Side-chain substitutions in a nanobody directed at a Chloroflexota phosphohydrolase

The target was a phosphohydrolase from Chloroflexota, or possibly one domain of it: MTTVERMGMSCAPDFEGAKQYAFDRLERELDEKLTYHSIAHTRDDVLPAVERLAHHVGITGERLLLLKTAAVFHDLGFVENTEGHDHESRSARIVREVLPNFGYTTEQINTICRLIMATKVPQQPEDLLESLLVDADLDSLGRSDYFTVSGNLRRELSNFGIVHSDLEWYQWQLEFLSMHDYFSEAARELRDHGKQHNINIVSKILAQLSST

The starting nanobody, numbered sequentially along the chain, was: QVQLQESGGGLVQAGGSLRLSCAASGGDSKLILMGWFRQAPGKEREFVAASLSVTGARYYADSVRGRFTISRDNAKNTVYLEMNSLKPEDTAVYYCAATNSPWGSEDDPEGYQFWGQGTQVTVSS

Predicted complex (target, then binder):
Amino acid sequence: MTTVERMGMSCAPDFEGAKQYAFDRLERELDEKLTYHSIAHTRDDVLPAVERLAHHVGITGERLLLLKTAAVFHDLGFVENTEGHDHESRSARIVREVLPNFGYTTEQINTICRLIMATKVPQQPEDLLESLLVDADLDSLGRSDYFTVSGNLRRELSNFGIVHSDLEWYQWQLEFLSMHDYFSEAARELRDHGKQHNINIVSKILAQLSST
Amino acid sequence: QVQLQESGGGLVQAGGSLRLSCAASGGDSKLILMGWFRQAPGKEREFVAASLSVTGARYYADSVRGRFTISRDNAKNTVYLEMNSLKPEDTAVYYCAATNSPWGSEDDPEGYQFWGQGTQVTVSS
């Protein structure tokens, strides 16, 4: 192994190790009642969305590494308790405790925590990386599987005793879809028309429910 | 930081009317839901009414339906509660509440992120 190869291996954070750590915890420790805030949300929804958005705008290298790490850890606070209220702060605390073991620097960890905190509602991202993560967190609003993903949220709420009638549920969904805006140009280009399609479907459902 | 300030409470005779208002300030203006809860001495806080921002949907507890009307002025970030045909059992501290989170229901106090200090409503016989 050459000096350059050894230095490259020893200088880079271990993203694959950090990712495996986070996925192992999400799989083993999440309450099964969390049907939306599940490992699938992080692994199969938000992380791929971050990669897609980053590719669209040409983000690579360290910025991509930090963005992917933030996506992987952003909901890890749910392993400590099922309350969504402060899960972002709990996720950031876990990041500060764990990521030094995977070779992340203090500056990198501070950036990852800042990105995670930007996912707190109401979303107020202040730069491109924050915008990409918050847009990725809600990528499903503009996708054809929106009703499956939002159905997982409806089920999660029901599992914790919050039950909506169909009318109430779709009023809330139309409200949220209508108030939400994607922040990055990448997400707007990729998802705005799909989100409008979902708004149209929800509006038709509401019209039918109100006429009965 | 969002701050909620109630006004309009007071003493009124049974059968009378009051209008409460709650103004939101100090934060961004994207409040999805604003509403009212009340708490009588020795009782749990209970839902009164709430209004969604975009759809304008209005929700009422059964005990006040037909007597109370909620309205909302989004330009002023203000919600109003017009209380008519007041009864002694309406006596309580009335709290304004608001959220921009979709993770709850209109009648669950734990789903509301922001709360006012409360205003006393007293209905005498």
């Amino acid at each position: 192994m050459t000096t350059v190869e050894r230095m490259g291996m020893s200088c880079a954070p271990d993203f694959e190790g950090a990712k495996q750590y986070a996925f192992d915890r999400l799989e083993r420790e999440l309450d099964e009642k969390l049907t939306y805030h599940s490992i699938a949300h992080t692994r199969d929804d938000v992380l791929p969305a971050v990669e897609r958005l980053a590719h669209h705008v040409g983000i690579t290298g360290e910025r991509l590494l930090l963005l992917k790490t933030a996506a992987v850890f952003h909901d890890l606070g749910f392993v400590e308790n099922t309350e969504g209220h402060d899960h972002e702060s709990r996720s950031a605390r876990i990041v500060r405790e764990v990521l030094p073991n995977f070779g992340y620097t203090t500056e990198q960890i501070n950036t990852i925590c800042r990105l995670i905190m930007a996912t707190k509602v109401p979303q107020q991202p202040e730069d491109l990386l924050e915008s990409l993560l918050v847009d990725a967190d809600l990528d499903s609003l503009g996708r054809s599987d929106y009703f499956t993903v939002s159905g997982n949220l409806r089920r999660e709420l029901s599992n914790f005793g919050i039950v909506h009638s169909d009318l109430e549920w779709y009023q809330w969904q139309l409200e949220f879809l209508s108030m939400h805006d994607y922040f990055s140009e990448a997400a707007r280009e990729l998802r705005d028309h799909g989100k409008q399609h979902n708004i149209n479907i929800v509006s038709k459902i509401l019209a039918q429910l109100s006429s009965t | 930081q969002v701050q909620l300030q109630e006004s309009g409470g007071g003493l009124v005779q049974a059968g009378g009317s009051l209008r409460l208002s709650c103004a939101a300030s100090g934060g961004d203006s994207k409040l999805i839901l604003m509403g009212w809860f009340r708490q009588a001495p020795g009782k749990e806080r209970e839902f009164v009414a709430a209004s969604l921002s975009v759809t304008g949907a209005r929700y009422y507890a059964d005990s006040v339906r037909g007597r109370f009307t909620i309205s909302r002025d989004n330009a002023k970030n203000t919600v109003y509660l017009e209380m008519n045909s007041l009864k002694p059992e309406d006596t309580a501290v009335y709290y304004c509440a608001a959220t921009n989170s979709p993770w709850g229901s209109e009648d669950d106090p734990e789903g509301y992120q922001f709360w006012g200090q409360g205003t006393q409503v007293t209905v005498s016989s």

All structures and outcomes reported here were computed predictions, not measurements, and real binding may differ.

1. The binder bearing Lys30Arg and Ser105Gly was predicted to engage the target less tightly than the starting nanobody, which served as the reference. In CDR1, Lys30 had rested on target Met179 and formed a salt bridge with Asp181, while Ser105 in CDR3 had grazed target Ile162. Although arginine preserved the charge, the design could not be placed reliably, and neither substitution could be blamed alone.

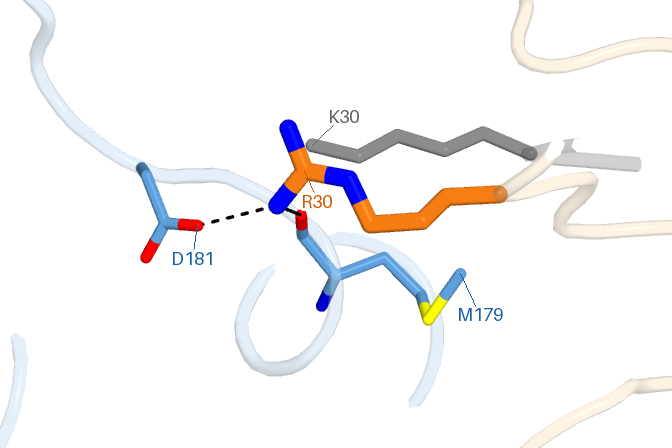
Lys30Arg beside target Met179 and Asp181, with the old side chain in gray, the new in orange and target residues in blue. Throughout, dashed lines are the polar contacts of just the one model drawn; the discussion ignores those that don't recur across predictions.

2. Predicted binding after Val54Arg was weaker. This CDR2 valine had packed against target Glu175, Ser178 and Met179, its backbone hydrogen-bonding to Glu175. No dependable pose emerged for arginine, suggesting that a long, charged side chain suited the site poorly despite the nearby glutamate.

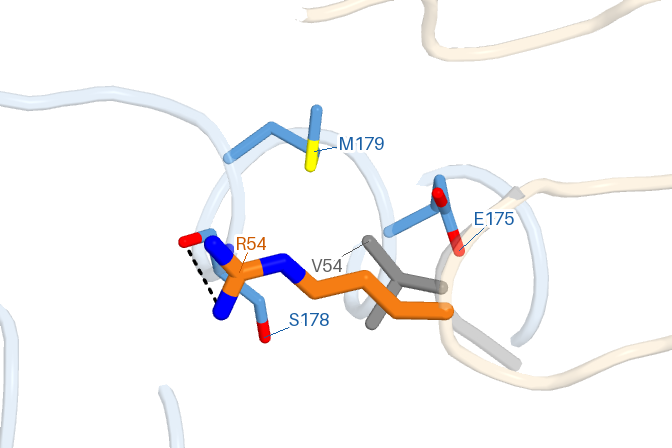
Val54Arg with target Glu175, Ser178 and Met179.

3. The next design combined Leu52Ile and Ser53Ile, which greatly worsened modelled binding. In CDR2, Leu52 had lain against target Gln171, Trp172 and Glu175, and the Ser53 backbone had bonded to Glu175. Adjacent β-branched residues may have distorted the loop, but the new arrangement was uncertain.

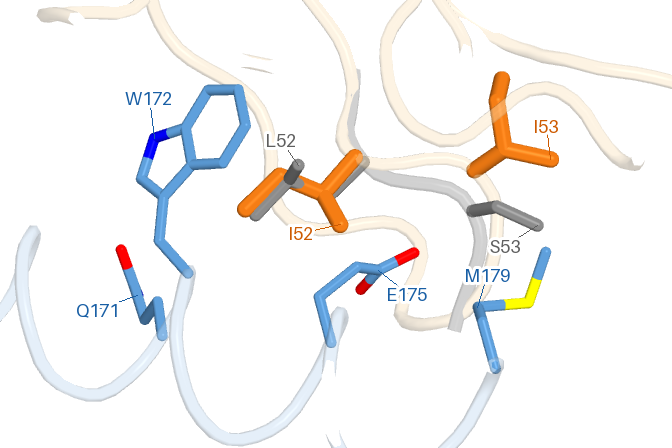
Leu52Ile and Ser53Ile laid onto the reference pose, near target Gln171, Trp172, Glu175 and Met179.

4. The binder bearing Thr55Pro and Asn100Pro was expected to hold the target less tightly than the reference. Thr55 in CDR2 had touched target Leu174 and made a backbone hydrogen bond to Glu175, while Asn100 in CDR3 had met target Pro122. Proline restricts the backbone and lacks an amide hydrogen, so either substitution could have caused the loss of a well-defined pose.

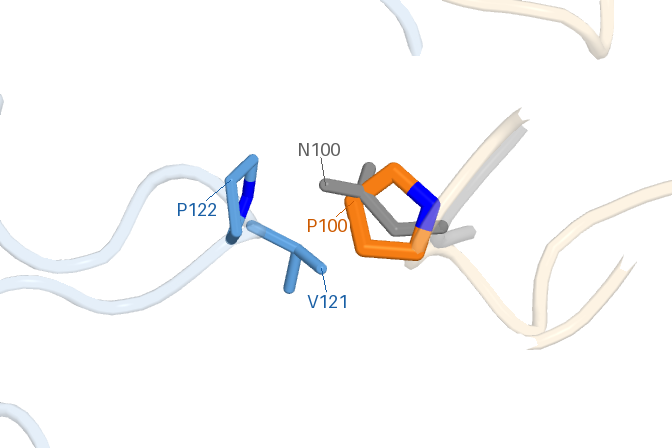
Asn100Pro beside target Val121 and Pro122.

5. Computed binding after Trp103Ile was about the same, and the reference was retained. The CDR3 tryptophan had contacted target His37 and Leu153, whereas isoleucine met Leu157; binder Leu52 also lost contact with target Trp172. A large aromatic ring therefore seemed dispensable at position 103.

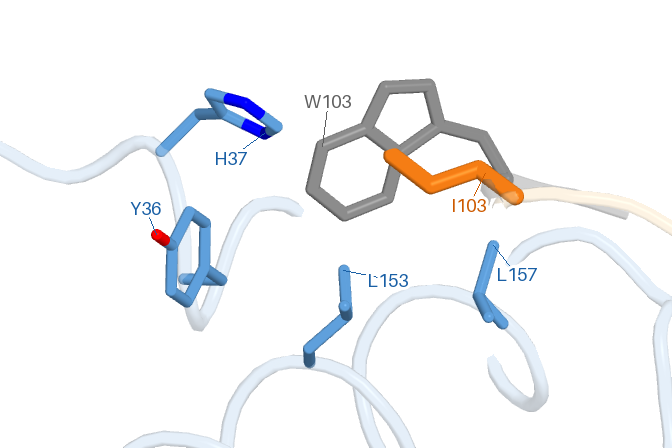
Trp103Ile among target Tyr36, His37, Leu153 and Leu157.

6. This design carried Tyr59Gln, which sharply worsened predicted binding. The CDR2 tyrosine had hydrogen-bonded to target Gln171. Glutamine can also form such bonds, but may have lacked the necessary reach and rigidity, and no trustworthy complex was obtained.

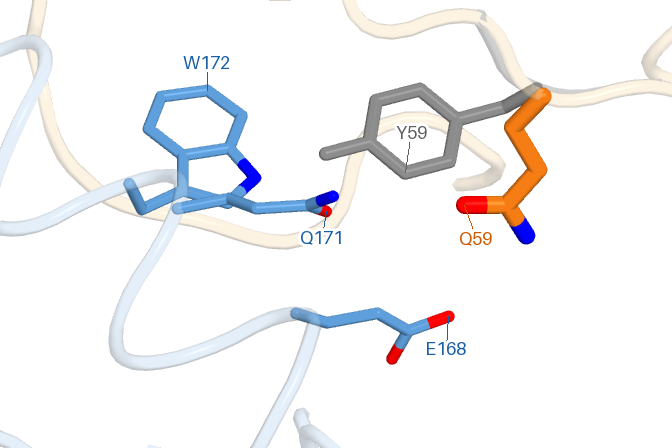
Tyr59Gln superimposed on the reference pose, with target Glu168, Gln171 and Trp172.

7. With Ser105Phe, the binder was modelled as engaging the target less tightly than the reference. Serine had only brushed target Ile162. A phenyl ring might have been too bulky for this part of CDR3, although its position could not be established.

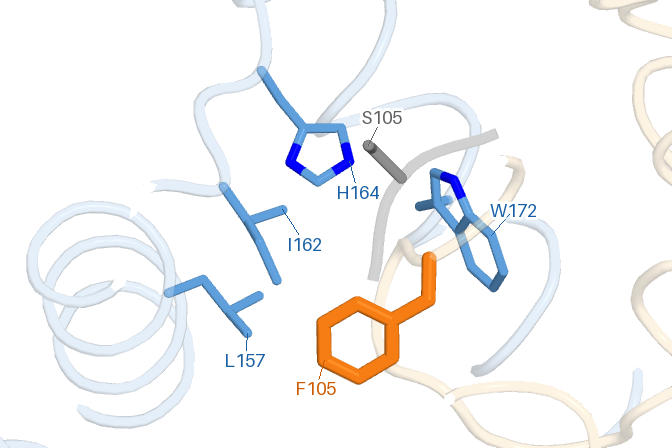
Ser105Phe near target Leu157, Ile162, His164 and Trp172.

8. Binding after Val54Ser was predicted to be weaker. The pose became uncertain, and the small, polar serine probably could not replace valine's packing against target Glu175, Ser178 and Met179. Taken with Val54Arg, this suggested a preference for a compact, nonpolar side chain.

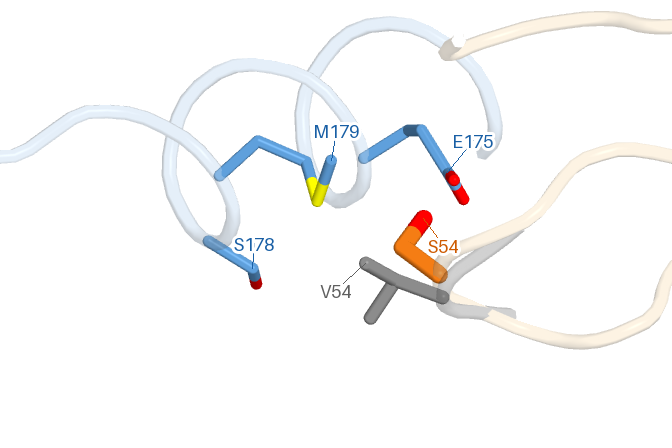
Val54Ser laid onto the reference pose, beside target Glu175, Ser178 and Met179.

9. Leu52Ala and Glu106Leu together worsened computed binding, and left the binder without a clear placement. Removing Glu106 from CDR3 should have eased repulsion from target Glu168, while alanine offered little to replace Leu52 against target Gln171, Trp172 and Glu175. Lost packing may have outweighed any electrostatic relief, but the effects were not separated.

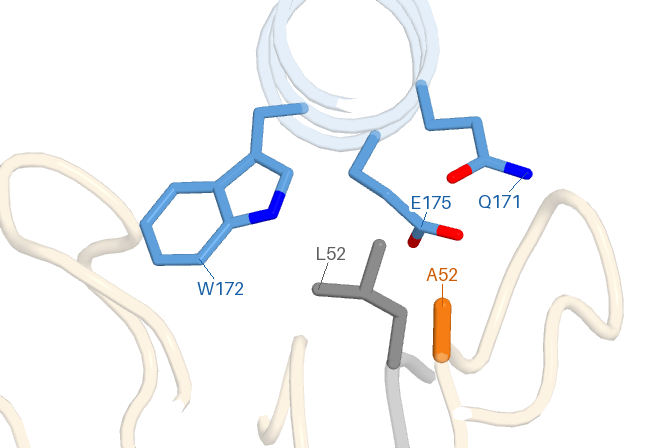
Leu52Ala with target Gln171, Trp172 and Glu175.

10. The binder bearing Ser53Asn and Thr55Lys was predicted to engage the target far less tightly than the reference. Both original residues had bonded to target Glu175 through their backbones, and Thr55 had also touched Leu174. No reliable pose resulted; as with Val54Arg, a design adding positive charge near that glutamate fared poorly.

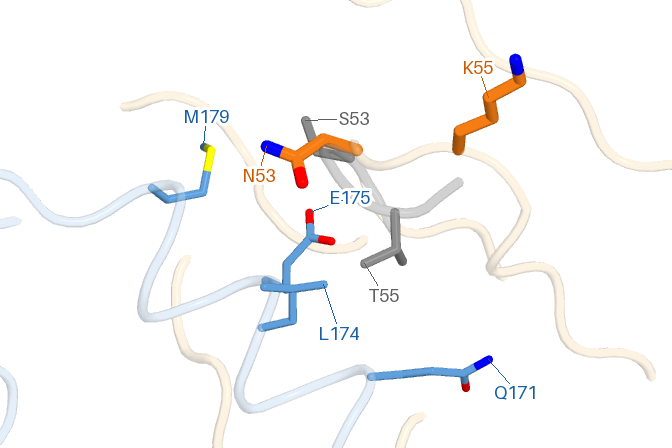
Ser53Asn and Thr55Lys superimposed on the reference pose, with target Gln171, Leu174, Glu175 and Met179.

11. Modelled binding after Ile32Leu was stronger. In CDR1, isoleucine had packed against target Trp172 and Glu175; leucine kept these partners and also reached Phe176 and Met179. Moving the branch point away from the backbone apparently fitted this largely hydrophobic helix face better. This design became the reference.

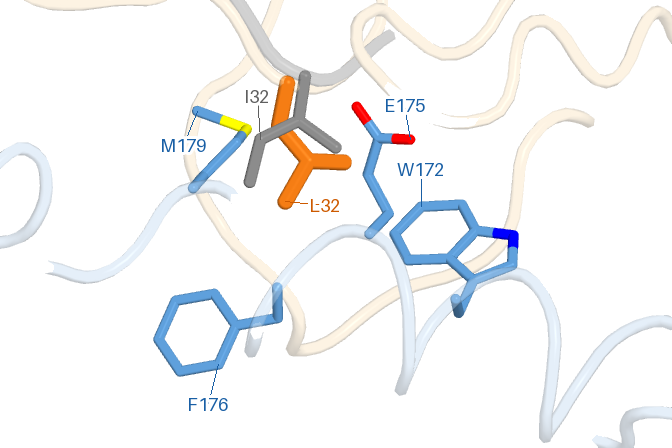
Ile32Leu against target Trp172, Glu175, Phe176 and Met179.

12. The next design introduced Ser53Phe, which left predicted binding essentially unchanged and was not carried forward. The backbone hydrogen bond to target Glu175 persisted, and the ring gained contact with Met179. The position thus tolerated bulk, though the contacts did not explain why extra packing brought no benefit.

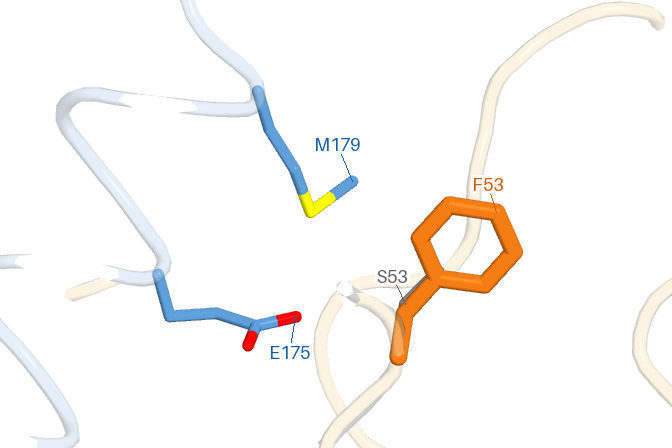
Ser53Phe beside target Glu175 and Met179.

13. The binder bearing Lys30Gly and Leu32Ile was expected to hold the target far less tightly than the reference, and could not be positioned with confidence. Leu32Ile reversed the substitution that had reached target Phe176 and Met179, while Lys30Gly removed another side chain resting on Met179. The size of the decline suggested that glycine added to the cost of the reversion, perhaps by loosening CDR1.

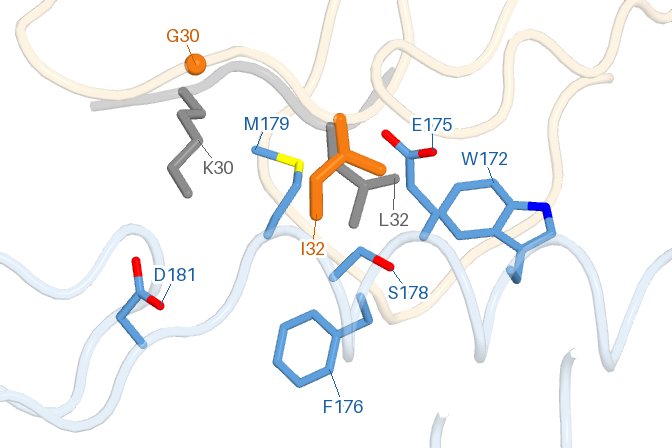
Lys30Gly and Leu32Ile with target Trp172, Glu175, Phe176, Met179 and Asp181.

14. Computed binding after Ser29Ala and Ser105Asp was much weaker. In the reference, Ser29 of CDR1 had touched target Pro122 and hydrogen-bonded to Gln124, while Ser105 had skimmed target Ile162, His164 and Trp172. Either the missing hydroxyl or a charge beside partly nonpolar surface could have been responsible; there was no dependable structure to examine.

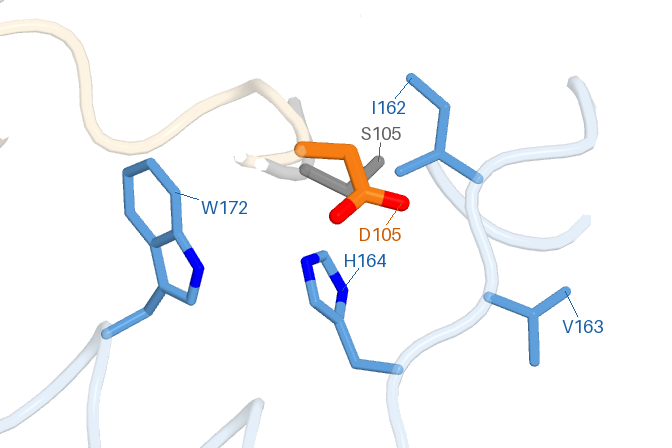
Ser105Asp near target Ile162, Val163, His164 and Trp172.

15. This design paired Ser29Arg with Trp103Met, which greatly improved predicted binding. Residue 29 exchanged its contacts with target Pro122 and Gln124 for a hydrogen bond to the Met179 backbone. Trp103 had lain against target Tyr36 and Leu153 in the reference, whereas methionine met His37, Leu153 and Leu157. Arginine's reach and methionine's flexibility may each have helped, but neither was tested alone. Both entered the new reference.

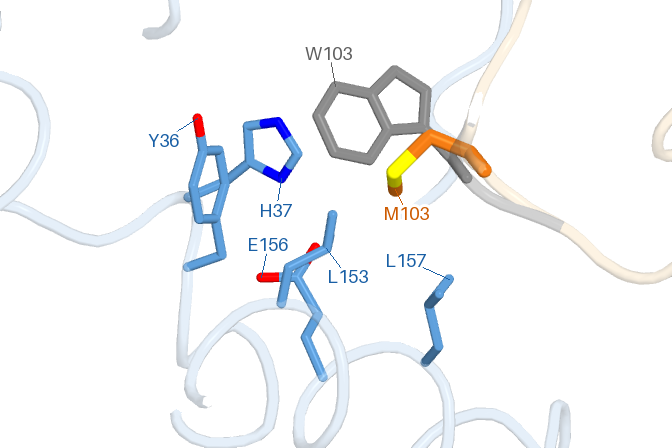
Trp103Met among target Tyr36, His37, Leu153, Glu156 and Leu157.

16. With Pro102Arg, the binder was modelled as engaging the target more tightly than the reference. The CDR3 proline had touched target Phe176; arginine retained that contact, added Leu153 and hydrogen-bonded to Gln173. Its aliphatic stem and polar tip seemed to suit this mixed surface, and the substitution was carried forward.

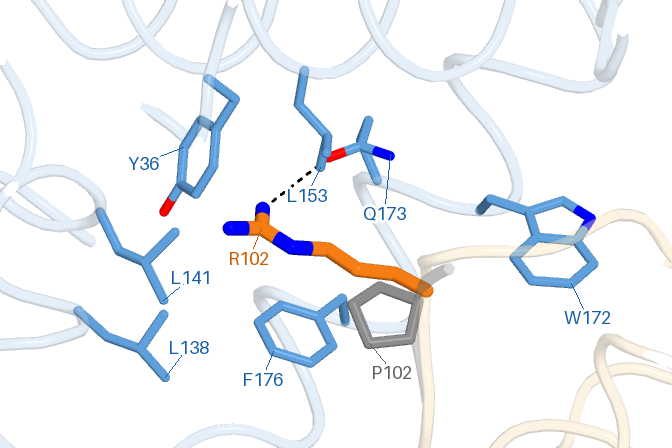
Pro102Arg with surrounding target residues, including Leu153, Gln173 and Phe176.

17. Predicted binding after Asp28Ser and Arg102Glu was much weaker, so the reference stood. Residue 28 in CDR1 made only marginal contact with target Gln124 in either form. Glu102 still packed against target Leu153 and Phe176, but the hydrogen bond to Gln173 disappeared. The charge reversal at 102 was the likelier cause, although it was not isolated.

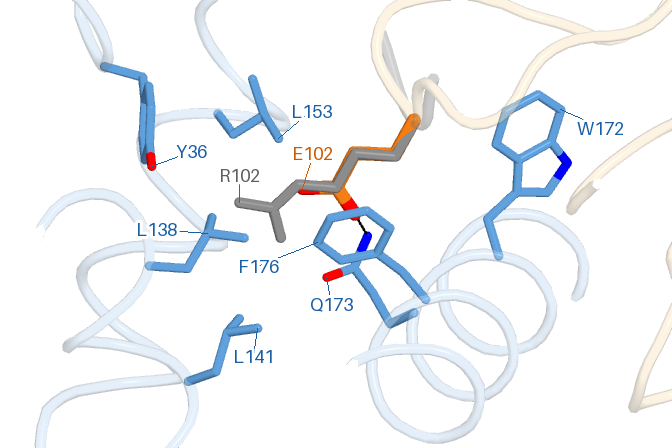
Arg102Glu with surrounding target residues, including Leu153, Gln173 and Phe176.

18. The next design combined Leu32Phe and Thr55Ile, which improved computed binding. Phenylalanine met the same target residues as leucine: Trp172, Glu175, Phe176 and Met179. Ile55 gave up threonine's side-chain hydrogen bond to target Glu175, kept the backbone bond and the Leu174 contact, and reached Gln171. Binder Tyr59 also gained a hydrogen bond to target Trp172. Fuller nonpolar coverage of the helix plausibly explained the joint gain, and both substitutions were kept.

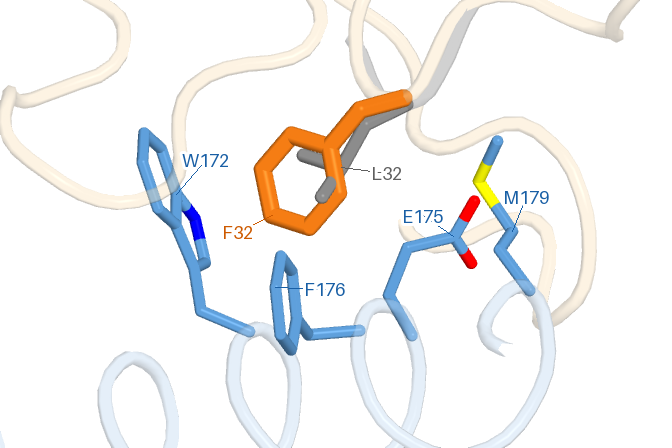
Leu32Phe against target Trp172, Glu175, Phe176 and Met179.

The best design overall carried Ser29Arg, Ile32Phe, Thr55Ile, Pro102Arg and Trp103Met, and was predicted to bind far better than the starting nanobody, through a confidently modelled interface. Its sequence was: QVQLQESGGGLVQAGGSLRLSCAASGGDRKLFLMGWFRQAPGKEREFVAASLSVIGARYYADSVRGRFTISRDNAKNTVYLEMNSLKPEDTAVYYCAATNSRMGSEDDPEGYQFWGQGTQVTVSS

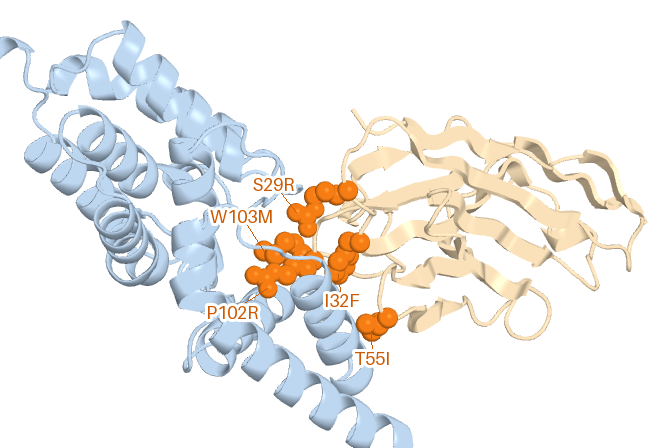
The final complex, with the target in pale blue, the binder in pale orange and side chains differing from the start as orange spheres.

The predictions favored a binder that covered the target helix from Gln171 to Met179 with nonpolar side chains: leucine or phenylalanine at binder position 32, leucine at 52, valine at 54 and, alongside Phe32, isoleucine at 55. Polar contacts complemented this packing, with the backbone of binder residues 53 to 55 holding target Glu175, and Tyr59 bonding to target Gln171 and Trp172. Arginine was favored at binder position 102, against target Leu153 and Phe176, although its bond to Gln173 was absent from the final model. Arg29, reaching the target's Met179 backbone, and Met103, against target Leu153 and Leu157, were favored as a pair.

The predictions disfavored arginine or serine at binder position 54, glutamine at 59 and phenylalanine at 105. On the less certain evidence of paired substitutions, they also argued against replacing Lys30 or Leu52, placing proline at 55 or 100 or lysine at 55, and introducing negative charge at 102 or 105.